Mutating a minibinder against an antibiotic biosynthesis monooxygenase

The target was an antibiotic biosynthesis monooxygenase from the Terrabacteria group.

Target sequence: MLVLIARYIAHPGNGDTVAAALREMQTLVVQHELGCLRYEVCRATSNPDHFVLYEQYANAWAVEAHRKTEHFQRIVLETIVPLLAVREVDTYHLLID

Starting binder sequence: SNLTPEEREELLSAGRDLARAVLRTAVRIANRRYGPESEEANRMIFRARQALNAFLEALEAIP

The predicted pose of the binder on its target:
């Protein structure tokens, strides 16, 4: 199993727009991506413009399929990314199954 | 009469939860048996995904 940890920091004032887009993204991932085993979107308690995503995939093929979806292109790349000051994504192996 | 859109989404939401639970177990077995990201593990995971997608398609087809 692969885990992606994504850290998004929106430009000031864009936090609510990013949050709304992430809610739509989570819905579409749950509906269309069986290979995505968890997709959790978190908003920081300390700053409403800060977000962390915990994503869990069956394998590297599921990660690649996720990045090729229409909803990834439209929501993540075309809507969210232009609103971000920071976007970091790190990959981990799940140590305990 | 046919399922309402709300009833259909309720059924499919439950079906997806079940399918993911099964797929998670298939991934654990495949990785333990063959090693993560091996050709054999990926083949087992692919076959499990195909079966579970067919299950979800059958659920969606309920009138």
């Amino acid at each position: 199993m692969l885990v992606l940890i994504a850290r998004y920091i929106a430009h000031p004032g864009n936090g609510d727009t990013v949050a709304a887009a992430l809610r739509e993204m989570q819905t579409l991932v749950v509906q269309h991506e069986l290979g995505c085993l968890r997709y959790e979107v978190c908003r920081a308690t300390s700053n409403p413009d800060h977000f962390v995503l915990y994503e869990q995939y069956a394998n590297a093929w599921a990660v690649e399929a996720h990045r090729k979806t229409e909803h990834f292109q439209r929501i993540v790349l075309e809507t969210i990314v232009p609103l971000l000051a920071v976007r970091e994504v790190d990959t981990y192996h799940l140590l305990i199954d | 009469s046919n399922l309402t859109p709300e009833e259909r989404e309720e059924l499919l939401s439950a079906g997806r939860d079940l399918a993911r639970a099964v797929l998670r177990t298939a991934v654990r077995i495949a990785n333990r048996r063959y090693g993560p990201e091996s050709e054999e593990a990926n083949r087992m995971i692919f076959r499990a995904r195909q079966a579970l997608n067919a299950f979800l398609e059958a659920l969606e087809a309920i009138p």

All structures and outcomes here were computed predictions, and none was measured in an experiment.

The first mutant, R20W+R28W in the binder's first helix, was strongly disfavored by the calculation relative to the starting design. R20 had hydrogen-bonded to the backbone of target V30, E33 and C36, while R28 had rested against target D97. The mutant could not be placed reliably, perhaps because tryptophan cannot reproduce arginine's fan of hydrogen bonds.

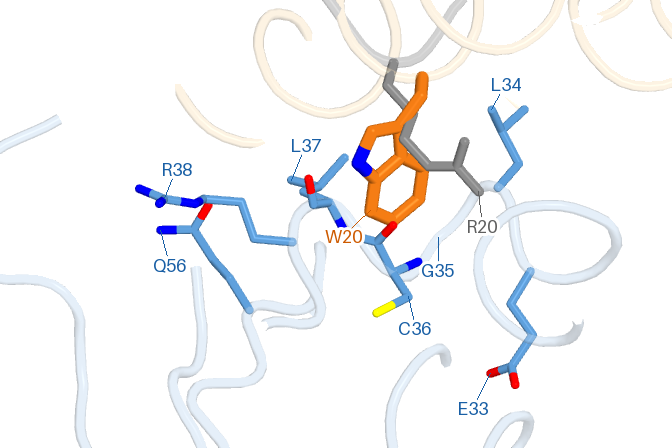
R20W overlaid on the earlier design's pose near target E33 to R38 and Q56, with the old side chain gray, the new one orange and target residues blue. Dashes in these pictures mark polar contacts in a single prediction; the description keeps to bonds found in a majority of the models.

S13R, earlier in that helix, left predicted binding about the same and was not kept. Neither serine nor the much longer arginine made a lasting contact with the target.

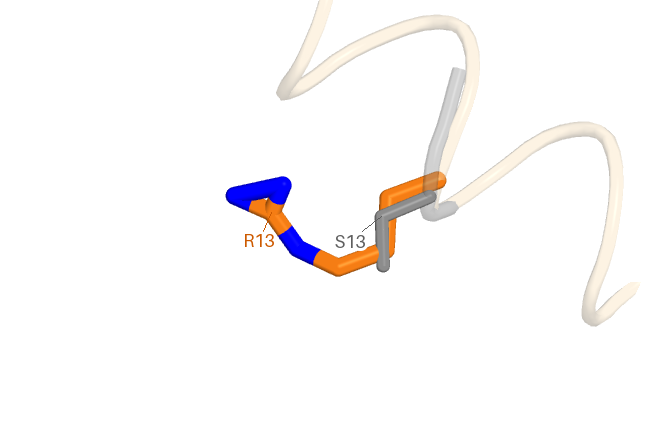
S13R, with no target residue near enough to draw.

R28W+N31L was predicted to impair binding severely. Binder R28 had lain against target D97 and binder N31 had grazed target M1; with both made hydrophobic, no dependable pose emerged. Its recurrence made R28W a suspect, but it was never tried alone.

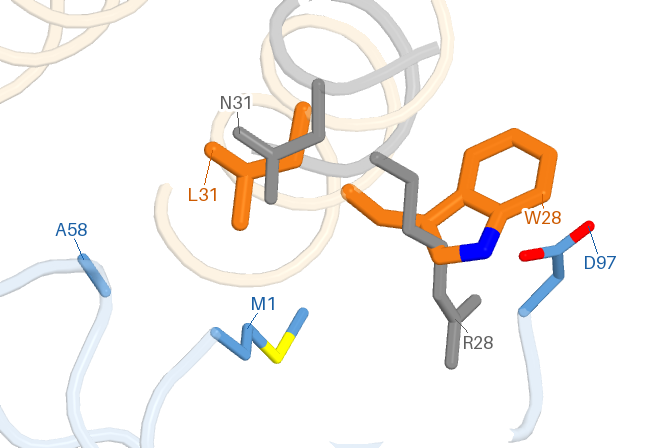
R28W+N31L beside target M1, A58 and D97.

The calculation also strongly disfavored R20I+R28V. These short, branched side chains could offer neither hydrogen bonds to the target backbone nor a positive charge near target D97. The binder's placement became uncertain, and the starting design remained the best design so far.

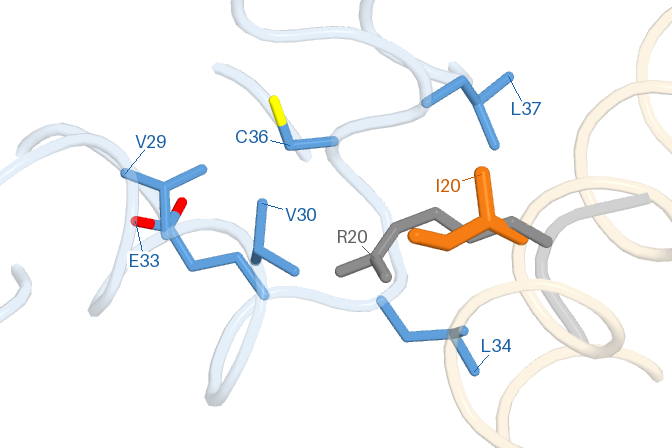
R20I overlaid on the earlier design's pose near target V30, E33, L34, C36 and L37.

P63R made no appreciable difference to the prediction and was set aside. This position, at the binder's C-terminus, had no stable contact with the target as either proline or arginine.

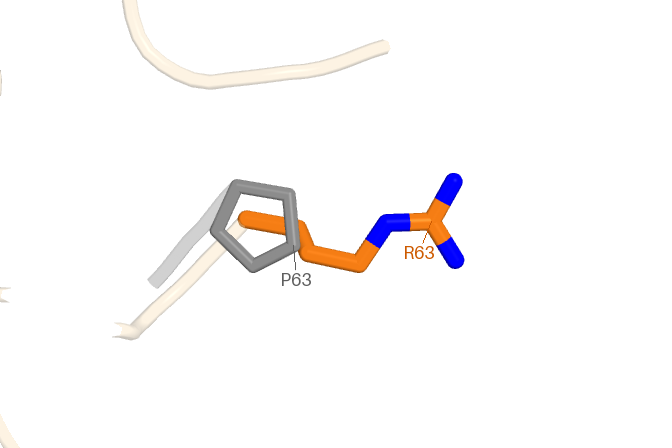
P63R, with no target residue within drawing distance.

P36E+A48V was predicted to improve binding and became the best design so far. In the loop between the binder's helices, P36 had made no persistent contact, whereas E36 hydrogen-bonded to the backbone of target M1 and to target H93, against which it also packed. Binder position 48 stayed out of contact. Elsewhere, binder A19 and L52 met target L34, and binder F46 met target W61. Glutamate's reach and hydrogen-bond acceptors offered a plausible explanation, but valine might also have adjusted the helices.

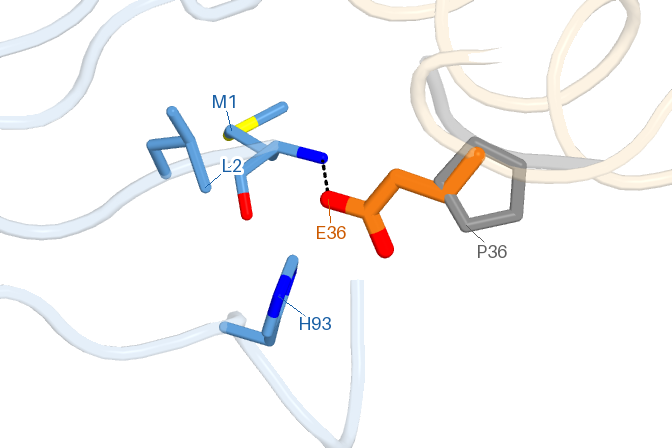
P36E with target M1, L2 and H93.

On this new background, R16Q+R20L was heavily disfavored. Binder R16 had leaned on target Q31, and R20 had combined its backbone hydrogen bonds with packing against target V30, L34 and L37. No reliable pose remained. Leucine can pack, but its side chain cannot donate hydrogen bonds, which may have contributed.

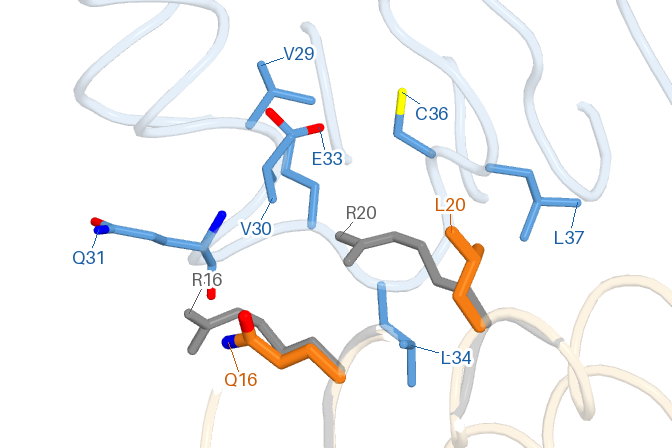
R16Q+R20L overlaid on the earlier design's pose near target V30, Q31, E33, L34, C36 and L37.

F46Y, in the second helix, was neither favored nor disfavored and was not carried forward. Tyrosine lost the packing that phenylalanine had made with target W61, while binder R28 gained a salt bridge to target D97. The changes may have offset each other.

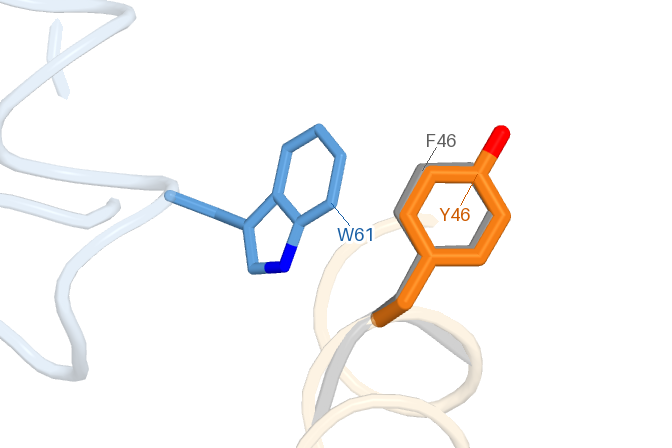
F46Y next to target W61.

N42I was predicted to impair binding greatly. This second-helix asparagine had hydrogen-bonded to target N59 and sat against target W61, and isoleucine left the binder without a trustworthy placement. Because the mutation came alone, it was good evidence that this spot suited a small polar amide better than a branched hydrocarbon of similar size.

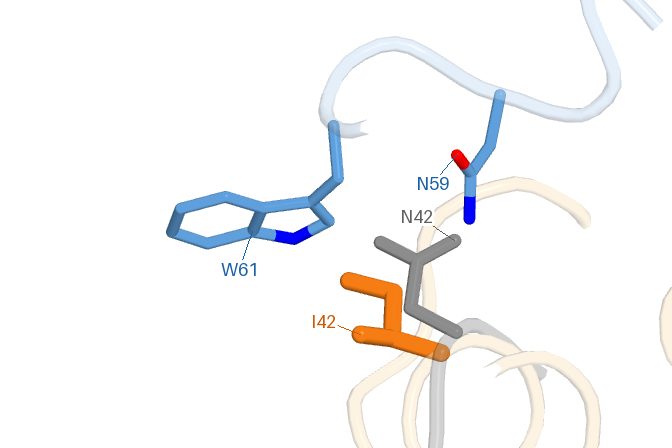
N42I with target N59 and W61.

The loop mutant E36A+E37P was sharply disfavored by the calculation. Alanine gave up the contacts with target M1 and H93. Proline lost those of binder E37, which had packed against target N59 and A60 and hydrogen-bonded to the A60 backbone. A new hydrogen bond from binder R16 to the backbone of target Q31 apparently could not compensate.

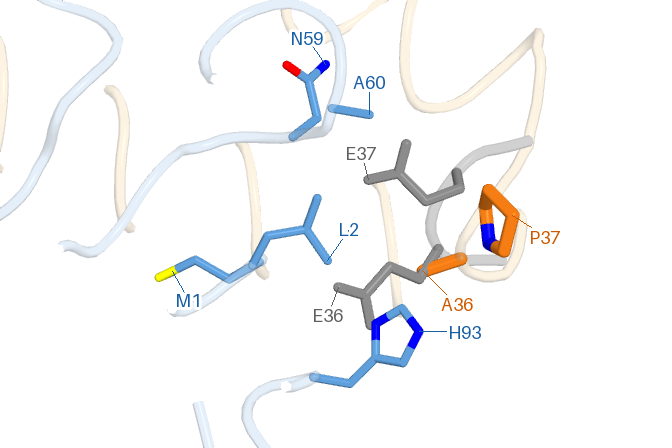
E36A+E37P near target M1, L2, N59, A60 and H93.

E37D was predicted to impair binding. Aspartate kept the negative charge but was shorter by a methylene group, and it only brushed target N59, A60 and H93, without the backbone hydrogen bond. Charge alone therefore seemed insufficient here: the side chain also had to reach its partner.

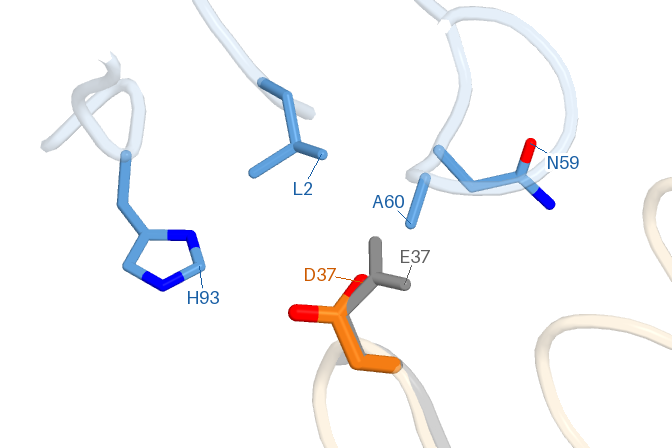
E37D with target L2, N59, A60 and H93.

For L23K+E36P, the predicted impairment was large. Binder L23 had nestled against target L34 and L37, and E36 had engaged target M1 and H93; the mutant had no convincing pose. Since the starting design had tolerated P36, placing a charged lysine against the target's leucines was the likelier cause of the lost pose, though L23K was not isolated.

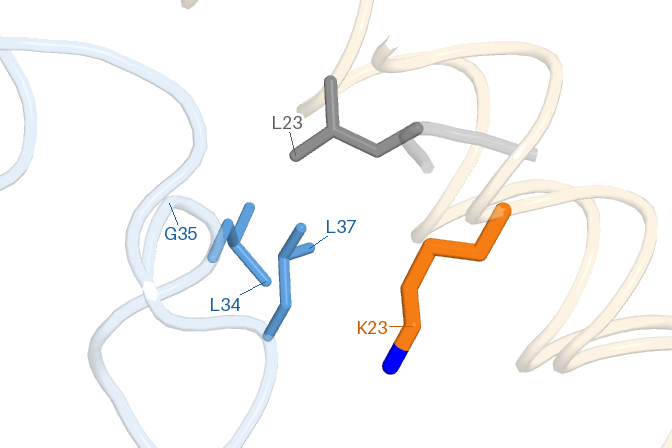
L23K beside target L34, G35 and L37.

R28V left the prediction essentially unchanged and was not adopted. Valine still touched target D97, although binder R24 lost its packing against target L37. This tolerance suggested that R20I had been the main problem in R20I+R28V, with the caveat that the backgrounds differed.

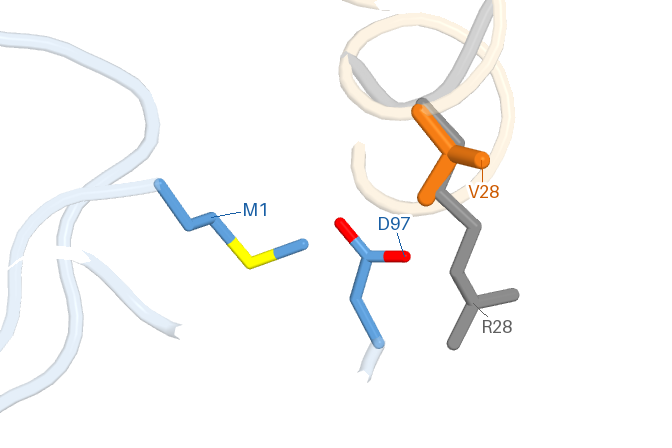
R28V near target M1 and D97.

The calculation was similarly indifferent to R28K, so arginine stayed. Lysine preserved both the positive charge and the contact with target D97. Together with the valine result, this implied that arginine's particular chemistry mattered little at this position.

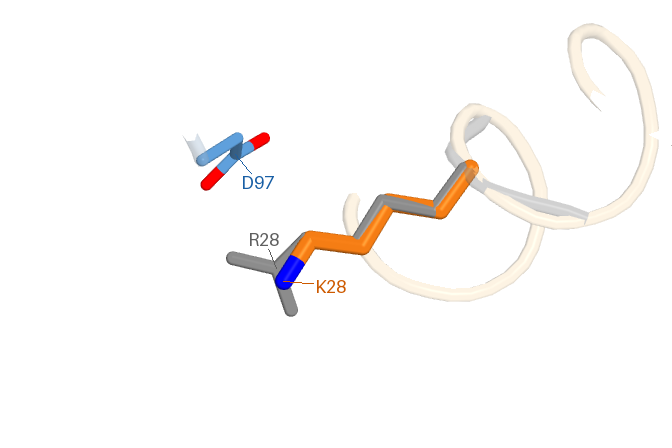
R28K next to target D97.

F46L+N53E, both in the second helix, was favored by the calculation and became the best design so far. Leucine packed against target W61 as phenylalanine had, and glutamate, like asparagine, only skimmed target L34. Binder L56 newly met target L34, so the helix may have settled more snugly, but neither mutation could be credited separately.

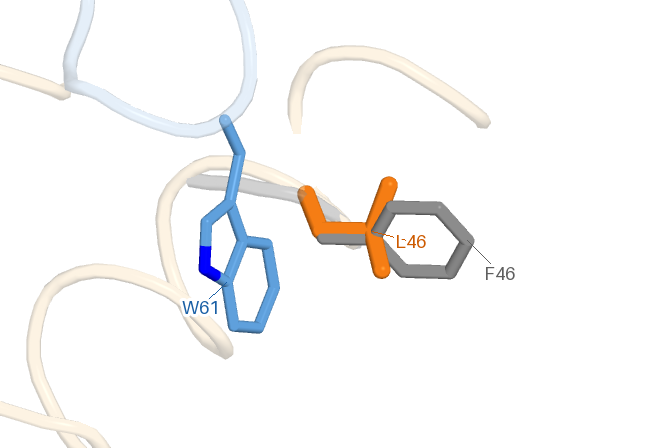
F46L beside target W61.

N31I+I45W was predicted to impair binding substantially. Both binder positions had been in only faint contact. Now I31 packed against target I96, W45 against target G35 and A58, and binder R28 against target M1 and I96. However, binder A19 and L23 lost their packing with target L34 and L37, respectively, and binder R24 lost its hydrogen bond to target Q56. The added bulk may have shifted the first helix, trading useful contacts for poorer ones.

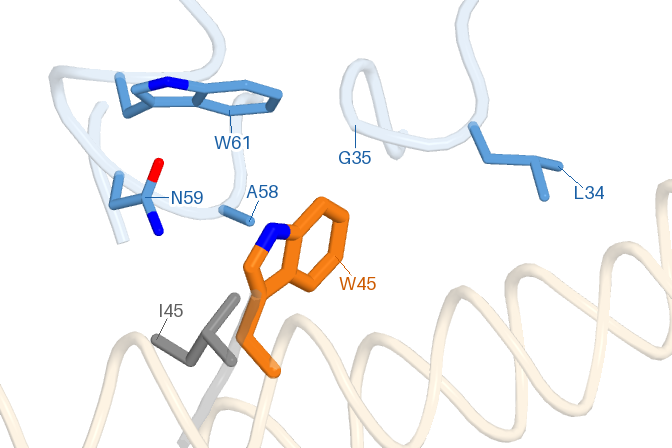
I45W among target L34, G35, A58, N59 and W61.

R49I was predicted to improve binding and was carried forward in the best design so far. Arginine had grazed target L34, and isoleucine lay just as lightly against target L34 and G35. Binder I45 gained packing with target N59, while binder L23 lost it with target L34. A nonpolar side chain may have suited the neighborhood, but the contacts did not clearly explain the gain.

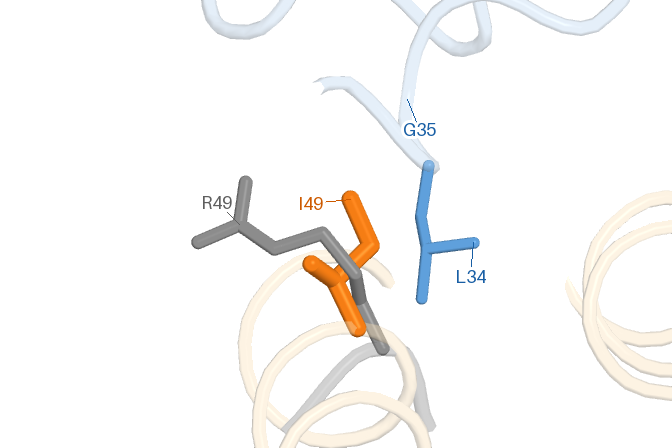
R49I near target L34 and G35.

E39Y had little effect on predicted binding and was not retained. Near the start of the second helix, tyrosine packed against target W61, which glutamate had scarcely reached. Binder R43 lost its own contact with that ring, so one partner seemed simply to replace another.

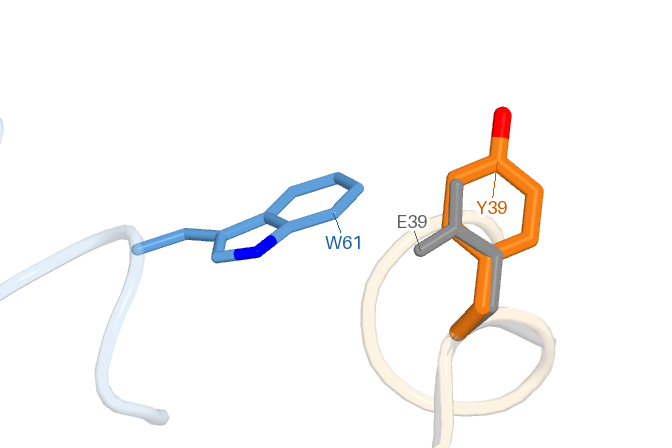
E39Y with target W61.

R20I on its own was disfavored by the calculation. Isoleucine kept the packing with target L34 but lost that with V30 and L37, along with the hydrogen bonds to the target backbone. Binder I45 also lost its packing with target N59. Unlike the earlier double mutants at this position, this one kept a pose, but it supported the inference that arginine's length and hydrogen-bond donors mattered.

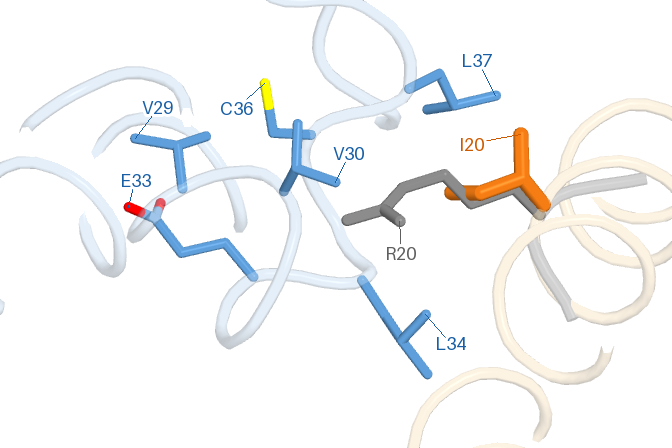
R20I beside target V29, V30, E33, L34, C36 and L37.

The best design overall carried P36E+F46L+A48V+R49I+N53E. It was strongly favored over the starting design, and its interface was predicted with confidence.

Final binder sequence: SNLTPEEREELLSAGRDLARAVLRTAVRIANRRYGEESEEANRMILRVIQALEAFLEALEAIP

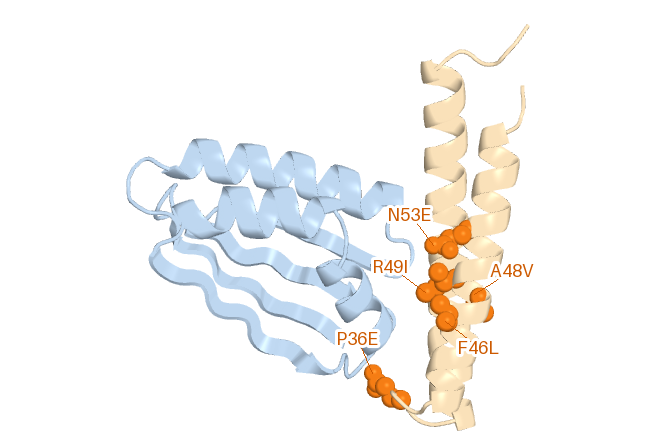
The whole final complex, with the target pale blue, the binder pale orange and side chains that differ from the start as orange spheres.

Against this target, the predictions favored polar side chains of the right length at a few binder positions. These were arginine at 20 for the backbone of target V30, E33 and C36, glutamate at 37 for target N59 and A60, and asparagine at 42 for target N59 and W61. Glutamate at 36, facing target M1 and H93, also appeared useful, although it was only tested alongside other mutations.

Around these, the favored designs supplied nonpolar packing: binder A19, L52 and L56 against target L34, binder L23 against target L37, and binder L46 against target W61. Isoleucine was preferred to arginine at binder position 49. Binder positions 13, 39 and 63 offered no gain with the mutations tried, and 28 accepted valine or lysine.

The calculations argued against making binder position 20 or 42 hydrophobic, shortening the glutamate at 37, or removing both loop glutamates. Less certainly, because the mutations came in pairs, they also argued against lysine at 23 and tryptophan at 28 or 45.